Q: The target is the GYD domain-containing protein from Betaproteobacteria, and the binder is a 78-residue minibinder. How does the starting design sit?

Target sequence: MPIFIMETRVSVESLRQPRSFEALERGVAGYLEKACPDVKWLGSYATIGPYDYLDIFEANDIEAAMRVSVLVRAYGHGEATIHPAVDWGRFKHLVRNLPELPPV
Starting binder sequence: SPIEDALLAALLRLSPASVRELRRFIDAFDASDPNPDDPNVREVAAFSPSREGLEIIAVRQRGRTVVVARVWLEFAPS

Co-folded model of the target and the binder:
């Protein structure tokens, strides 16, 4: 299955509510498990920077990955972006076969 | 695949210097010694050539490497 990453940022409105990040995250996870049963979650990371979370998952196609992003935004995260990912071995193959120029 | 085609297009726009840096990044990450005694230990490395809109995030956990590549296509043909 293709691999995707998702970067999410919790909205200001969600941060103002008197609830923990753990409660918000558990609710989203439970919802996604029921709404997207074919998605395989590979890892989740809290990040420091312009985004709060980085999630790595497998999905059948780009439409399935976009559904995850839409549902995360609808559940209360302010921003969510999806990036397709490539397996390490295939990525290395692509990079190592790049032409090296110039010939002079 | 369309995903690989887009990534290849972005890689082909890298400068020769950035391609060499990317190859060094790959070699360094492959040569790094993961923590084989802890199956939950993860290695994370990032490569972001300045001003070229490319970020590579490589994640390895117990011998399995998952590559996450974020590519901003900054292309302005006149």
């Amino acid at each position: 299955m293709p691999i995707f990453i998702m970067e999410t940022r919790v909205s200001v409105e969600s941060l103002r509510q008197p609830r923990s990040f753990e409660a918000l995250e558990r609710g989203v996870a439970g919802y996604l498990e029921k709404a997207c049963p074919d998605v395989k979650w590979l890892g989740s990371y809290a990040t420091i920077g312009p985004y709060d979370y980085l999630d790595i998952f497998e999905a059948n196609d780009i439409e399935a990955a976009m559904r995850v992003s839409v549902l995360v935004r609808a559940y209360g995260h302010g921003e969510a972006t999806i990036h397709p990912a490539v397996d390490w071995g295939r990525f290395k193959h692509l990079v190592r076969n790049l032409p090296e120029l110039p010939p002079v | 695949s369309p995903i690989e085609d887009a990534l290849l297009a972005a890689l082909l726009r890298l400068s020769p210097a950035s391609v060499r840096e990317l190859r060094r990044f790959i070699d360094a990450f492959d040569a790094s010694d993961p923590n084989p005694d802890d199956p939950n230990v993860r290695e994370v490395a990032a490569f972001s050539p300045s001003r070229e809109g490319l970020e590579i995030i490589a994640v390895r956990q117990r011998g399995r490497t998952v590559v996450v590549a974020r590519v901003w296509l900054e292309f302005a043909p006149s």

A: It has two helices followed by three strands. Leu7, Leu11, Leu22 and Ile26 on the binder's helices cover an oily target patch around Phe91, Leu94, Val95 and Leu98. At the edges, binder Glu4 pairs with target Arg90, Asp30 with Lys92, Arg23 with Glu100 and Arg70 with Glu7. On strand 3, Val67 shares a backbone hydrogen bond with target Val86. Structures and outcomes alike are computed, not measured, so experiments could disagree.

Q: Start with Arg23Lys + Arg70Gln, on helix 2 and strand 3. What does this mutant do?

A: It is predicted to leave binding about unchanged. Arg23 loses its salt bridge to target Glu100 and its hydrogen bond to the backbone of Val95, and Lys23 rests against Val95 instead. Gln70 is uncharged, so the salt bridge to Glu7 goes, but contact with His83 stays. Neither salt bridge looks essential here. The starting design remains the current lead.

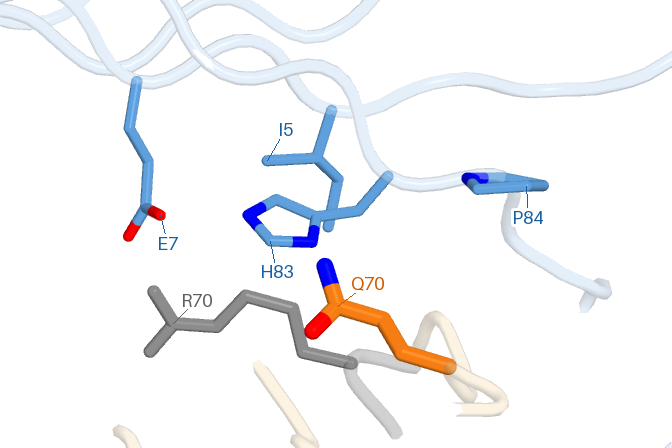
Arg70Gln, with the old side chain gray, the new one orange, and target residues including Glu7 and His83 blue. Throughout, dashed lines are the polar contacts of just the one model drawn; the text follows the consensus of the predictions, so the two can differ.

Q: Next, Glu4Tyr + Ala69Trp puts an aromatic ring on helix 1 and another on strand 3. The outcome?

A: The predicted effect is neutral, and the lead stands. Glu4 held Arg90 by charge; Tyr4 still touches Arg90 and adds Pro2 and Val86. Trp69 gains Pro84 and Ala85, where Ala69 made little contact. Meanwhile the unchanged Arg70 loses its salt bridge to Glu7. The new ring contacts may simply offset the lost charge pairs.

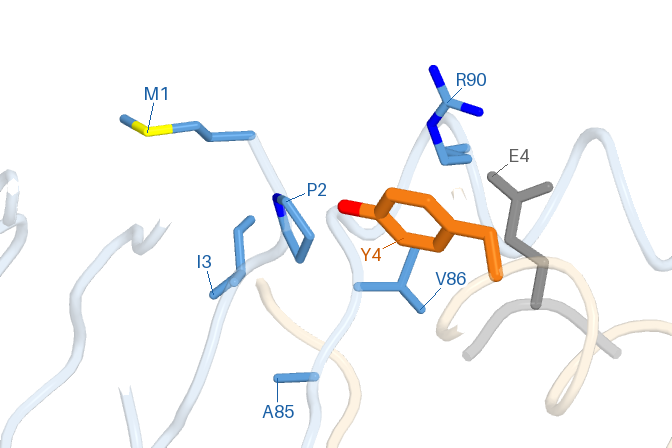
Glu4Tyr beside target residues Pro2, Val86 and Arg90.

Q: What about Val67Thr + Val68Ile, neighbors on strand 3?

A: This mutant is predicted to bind about as well as the current lead, which stays. Thr67 keeps Trp88 and Phe91 but no longer shows the backbone hydrogen bond with Val86. Ile68 keeps Ile5 and reaches His83. Both new side chains are close in size to valine, which probably explains how little changes.

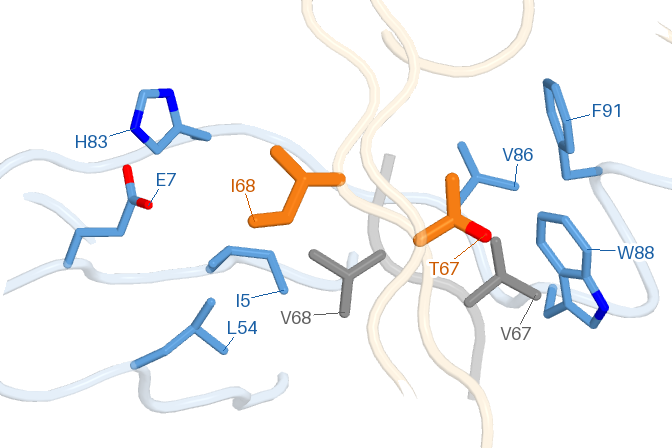
Val67Thr and Val68Ile near target residues Ile5, His83, Trp88 and Phe91.

Q: And Ile56Val + Val66Ile, which trades a methylene between strands 2 and 3?

A: No real change in binding is predicted, so nothing is carried forward. Val56 still touches Phe91, as Ile56 did. At 66, the contact moves from target Ile3 to target Ile56. Oily side chains replace oily side chains, so a small effect is unsurprising.

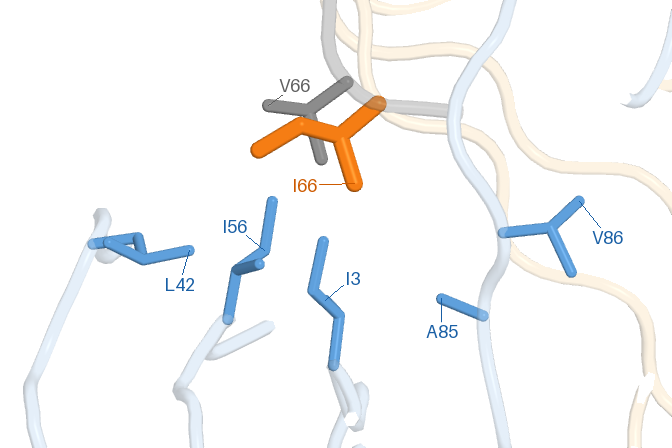
Val66Ile near target residues Ile3 and Ile56.

Q: Val68Thr + Arg70Met makes one strand 3 position more polar and the other less so. How does it fare?

A: It is predicted to be roughly level with the lead, which is kept. Thr68 holds on to Ile5 and adds Ala85. Met70 cannot carry the charge that paired with Glu7, yet it still lies against His83. As with glutamine at 70, giving up that salt bridge has no clear predicted cost.

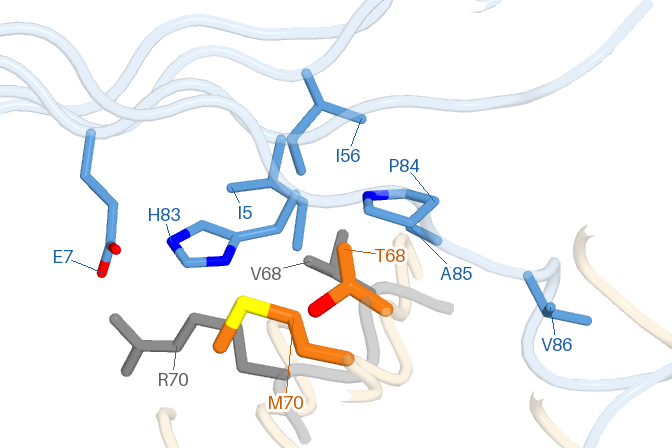
Val68Thr and Arg70Met near target residues Ile5, Glu7, His83 and Ala85.

Q: Now Glu4Asp + Phe25Trp: a shorter acid on helix 1 and a larger ring on helix 2.

A: The complex is predicted to be neither stabilized nor destabilized. Asp4 keeps the salt bridge to Arg90, since its charge is the same, but loses the packing beside it. Trp25 makes firm contact with Trp88, which Phe25 only grazed. The extra aromatic contact brings no visible gain, and the lead is unchanged.

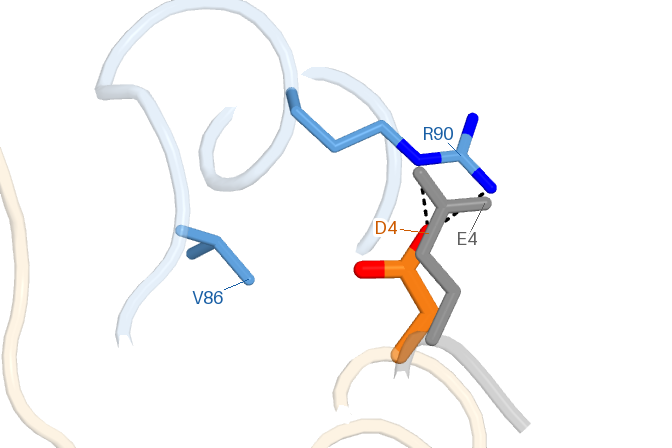
Glu4Asp near target residues Val86 and Arg90.

Q: Leu7Met + Arg70Tyr pairs a flexible oily side chain on helix 1 with a ring on strand 3. What is predicted?

A: This mutant is predicted to boost binding plainly, and both changes are carried forward into a new lead. Met7 touches the same three residues as Leu7: Val86, Phe91 and Leu94. Tyr70 gives up the salt bridge to Glu7 and stays on His83. Val67 even loses its backbone hydrogen bond with Val86, so the contacts don't account for the gain, and no variant separates the two changes.

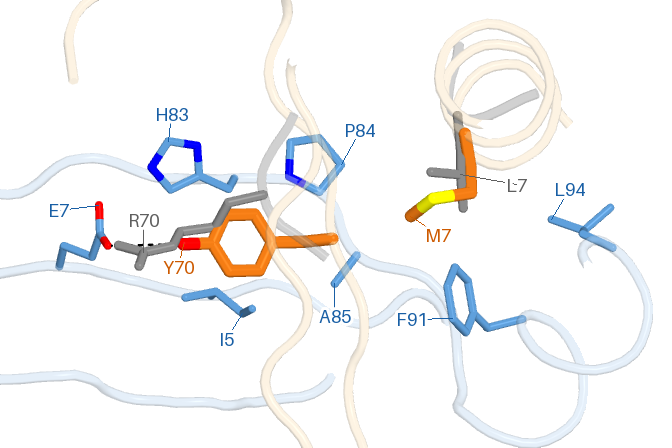
Leu7Met and Arg70Tyr near target residues Glu7, His83, Phe91 and Leu94.

Q: From that lead, try Val59Ile + Thr65Asp, on strands 2 and 3.

A: Binding is predicted to hold steady, and the lead stays. Ile59 stays on Tyr45, as expected from so similar a side chain. Asp65 now touches Trp88, where Thr65 has no lasting contact, but no charged partner for it appears in the model.

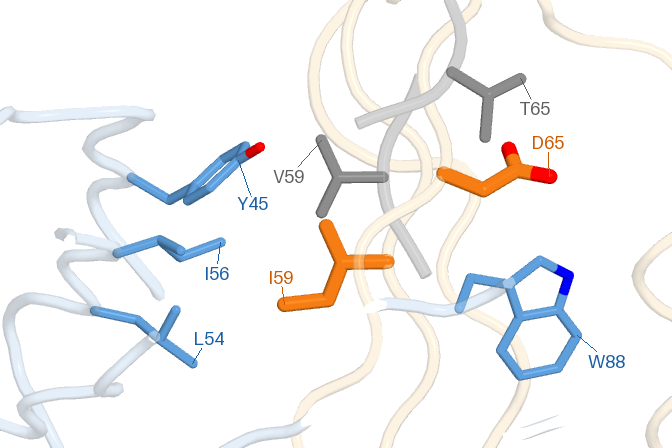
Val59Ile and Thr65Asp near target residues Tyr45 and Trp88.

Q: Asp30Asn + Ile57Phe removes a charge from helix 2 and adds a ring on strand 2. What follows?

A: It is predicted to diminish binding, and the current lead survives. In the lead, Asp30 has a salt bridge to Lys92 and a hydrogen bond to Trp88, while Ile57 only brushes Ile5 and Leu54. The mutant's modelled placement is too uncertain to read contacts from. Asparagine has no charge to offer Lys92, which may contribute, but the larger Phe57 could matter as well.

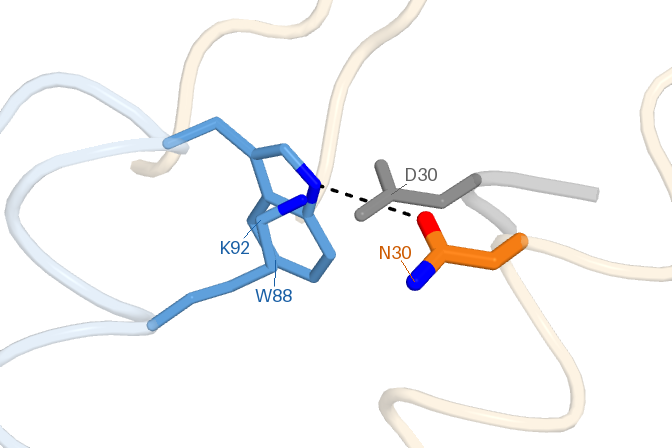
Asp30Asn near target residues Trp88 and Lys92.

Q: Arg24Ile + Val44Asp swaps a charge for oil on helix 2, and oil for a charge on strand 1. Does the complex notice?

A: Hardly: the predicted effect is neutral, and the lead is retained. None of the four side chains, old or new, keeps a steady contact with the target in these models. That fits the flat result.

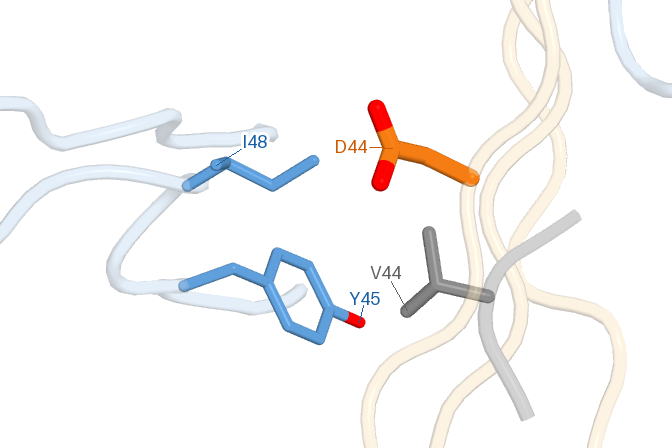
Val44Asp near target residues Tyr45 and Ile48.

Q: Then Arg24Gln + Val67Phe, returning to helix 2 and strand 3?

A: Predicted binding stays about where it was, so the lead does too. Position 24 again has no lasting contact. Phe67 leaves Trp88 and settles on target Ile3, Leu42 and Ile56. The larger ring reaches more oily surface, but losing Trp88 may cancel that.

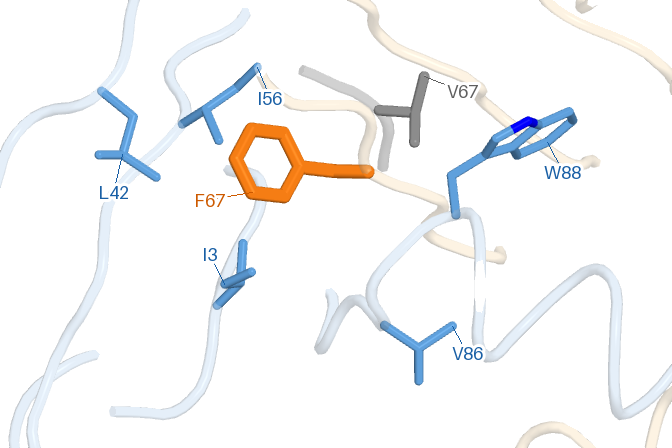
Val67Phe near target residues Ile3, Leu42, Ile56 and Trp88.

Q: Leu12Met + Pro16Leu works at the end of helix 1 and the start of helix 2. The verdict?

A: There is no clear predicted difference, and the lead holds. Met12 keeps Pro99 but lets go of Leu98, and Leu16 meets Leu101 more loosely than Pro16 did. These small losses at the rim seem to be tolerated.

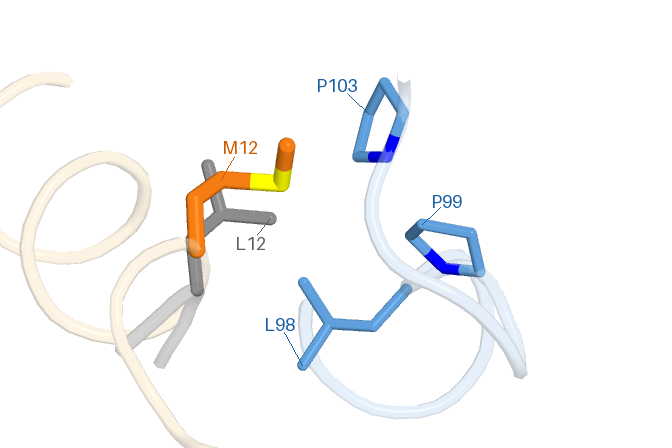
Leu12Met near target residues Leu98 and Pro99.

Q: What of Leu8Lys + Arg23Asn, one change on each helix?

A: The mutant is predicted to be on a par with the current lead, which remains. Leu8 only grazes Leu98, and Lys8 has no steady contact. Asn23 is shorter than arginine and loses the hydrogen bond to the backbone of Val95. However, the binder's Asp27 forms a salt bridge with target Arg96, which may compensate.

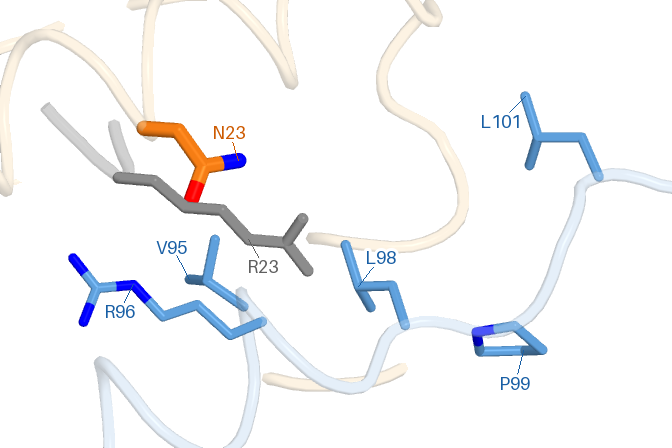
Arg23Asn near target residues Val95 and Arg96.

Q: Ile3Val + Ala69Gly trims helix 1 and strand 3. Does that cost anything?

A: Not noticeably: binding is predicted to be about the same, and the lead is kept. Val3 stays on Pro84 but loses Pro2, consistent with its smaller size. Gly69 gives up Ala69's contact with Phe91 for faint touches on Ile5, His83 and Pro84.

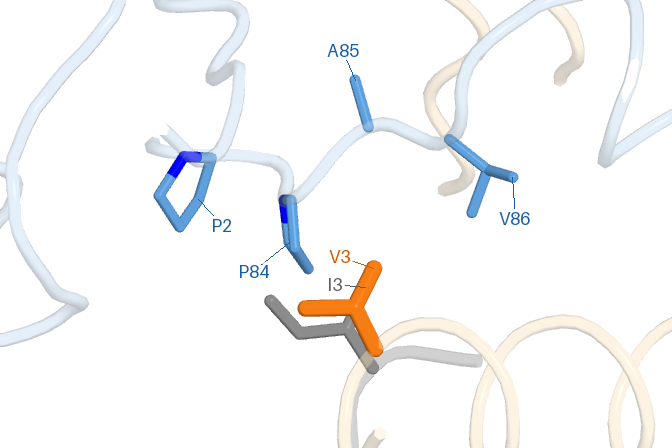
Ile3Val near target residues Pro2 and Pro84.

Q: Val59Tyr + Val71Ala enlarges strand 2 and trims strand 3. What happens?

A: The predicted effect is again neutral, with no change of lead. Tyr59 keeps Tyr45 and adds Ile56, as a larger side chain can. Position 71 has no steady contact either way. Glu4 loses its packing on Arg90, so the gain at 59 comes with a small loss elsewhere.

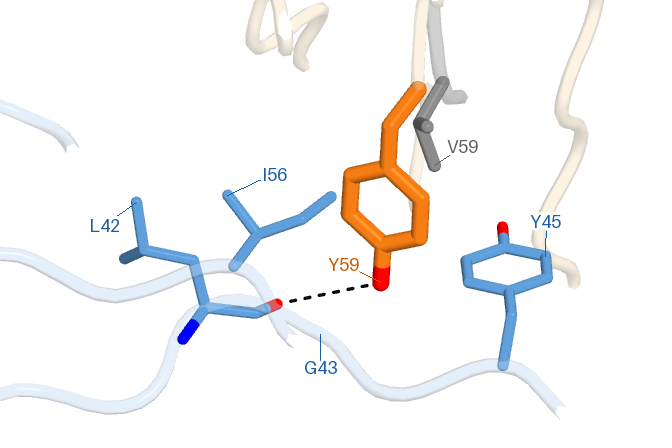
Val59Tyr near target residues Tyr45 and Ile56.

Q: Leu22Ala + Ser78Asn shortens an oily helix 2 side chain and alters the chain's last residue. What is the effect?

A: This mutant is predicted to stabilize the complex by a large margin, and both changes are carried into a new lead. Leu22 packs on Phe91 and Val95; Ala22 scarcely meets Val95. Position 78 has no steady contact before or after. The binder also shifts, and strand 1's Glu43 gains a backbone hydrogen bond with Trp88. The smaller alanine may permit that shift, though the two changes are not tested apart.

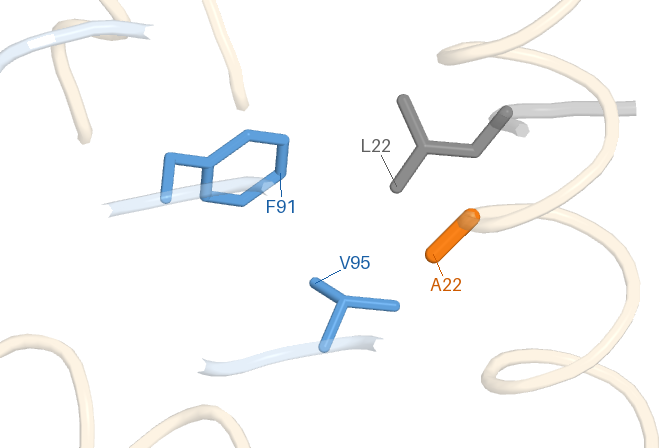
Leu22Ala near target residues Phe91 and Val95.

Q: How about Arg23Ala + Arg42Val, removing a charge from helix 2 and another from strand 1?

A: It is predicted to destabilize the complex severely, so the lead stands. Ala23 cannot make Arg23's hydrogen bond to the backbone of Val95, and Val42 moves from Leu42 to Tyr45 on the target. The binder shifts again, and Glu43 loses its backbone hydrogen bond with Trp88. Losing that strand pairing may be part of the cost, but the two changes cannot be separated.

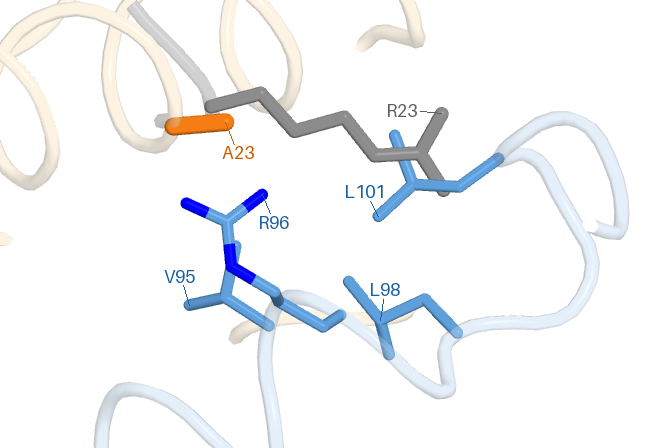
Arg23Ala near target residues Val95 and Arg96.

Q: So which design finishes on top, and how does it sit?

A: The best is the start plus Leu7Met, Arg70Tyr, Leu22Ala and Ser78Asn, predicted to bind far better than the start. Strand 1 now lies along the target: Glu43, Ala45 and Phe47 share backbone hydrogen bonds with Trp88, Val86 and Pro84. Tyr70 hydrogen-bonds to Glu7.

Final binder sequence: SPIEDAMLAALLRLSPASVREARRFIDAFDASDPNPDDPNVREVAAFSPSREGLEIIAVRQRGRTVVVAYVWLEFAPN

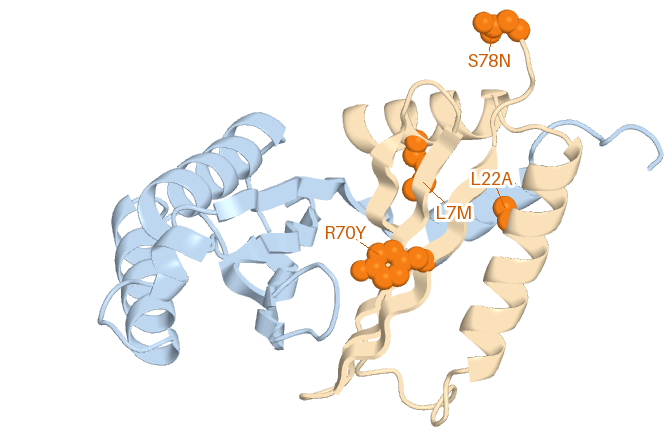
The whole final complex, target pale blue and binder pale orange, with the side chains that differ from the start as orange spheres.

Q: What does this target want from a binder?

A: The predictions favor oily helix side chains at 3, 7, 11, 12, 19 and 26, facing Pro84, Phe91, Leu94, Val95 and Leu98. Methionine suits 7 and is tolerated at 12; valine is tolerated at 3. Position 22 seems to do well small, though alanine there was tested only alongside Ser78Asn.

At the edges, an acid at 30 suits Lys92, and losing it together with Ile57Phe is unfavorable. An acid at 4 can pair with Arg90, but tyrosine also serves. Position 70 needs no positive charge: glutamine and methionine are tolerated, and tyrosine belongs to the best design. Lysine and asparagine pass at 23 in earlier leads, so the steep loss with Arg23Ala + Arg42Val is a warning against making that pair of changes, not proof that either arginine is essential.

Finally, the predictions favor leaving strand 1 free to pair its backbone with the target from Pro84 to Trp88. Strand 3 positions 67 and 68 accept varied side chains, and position 24 offers little to gain.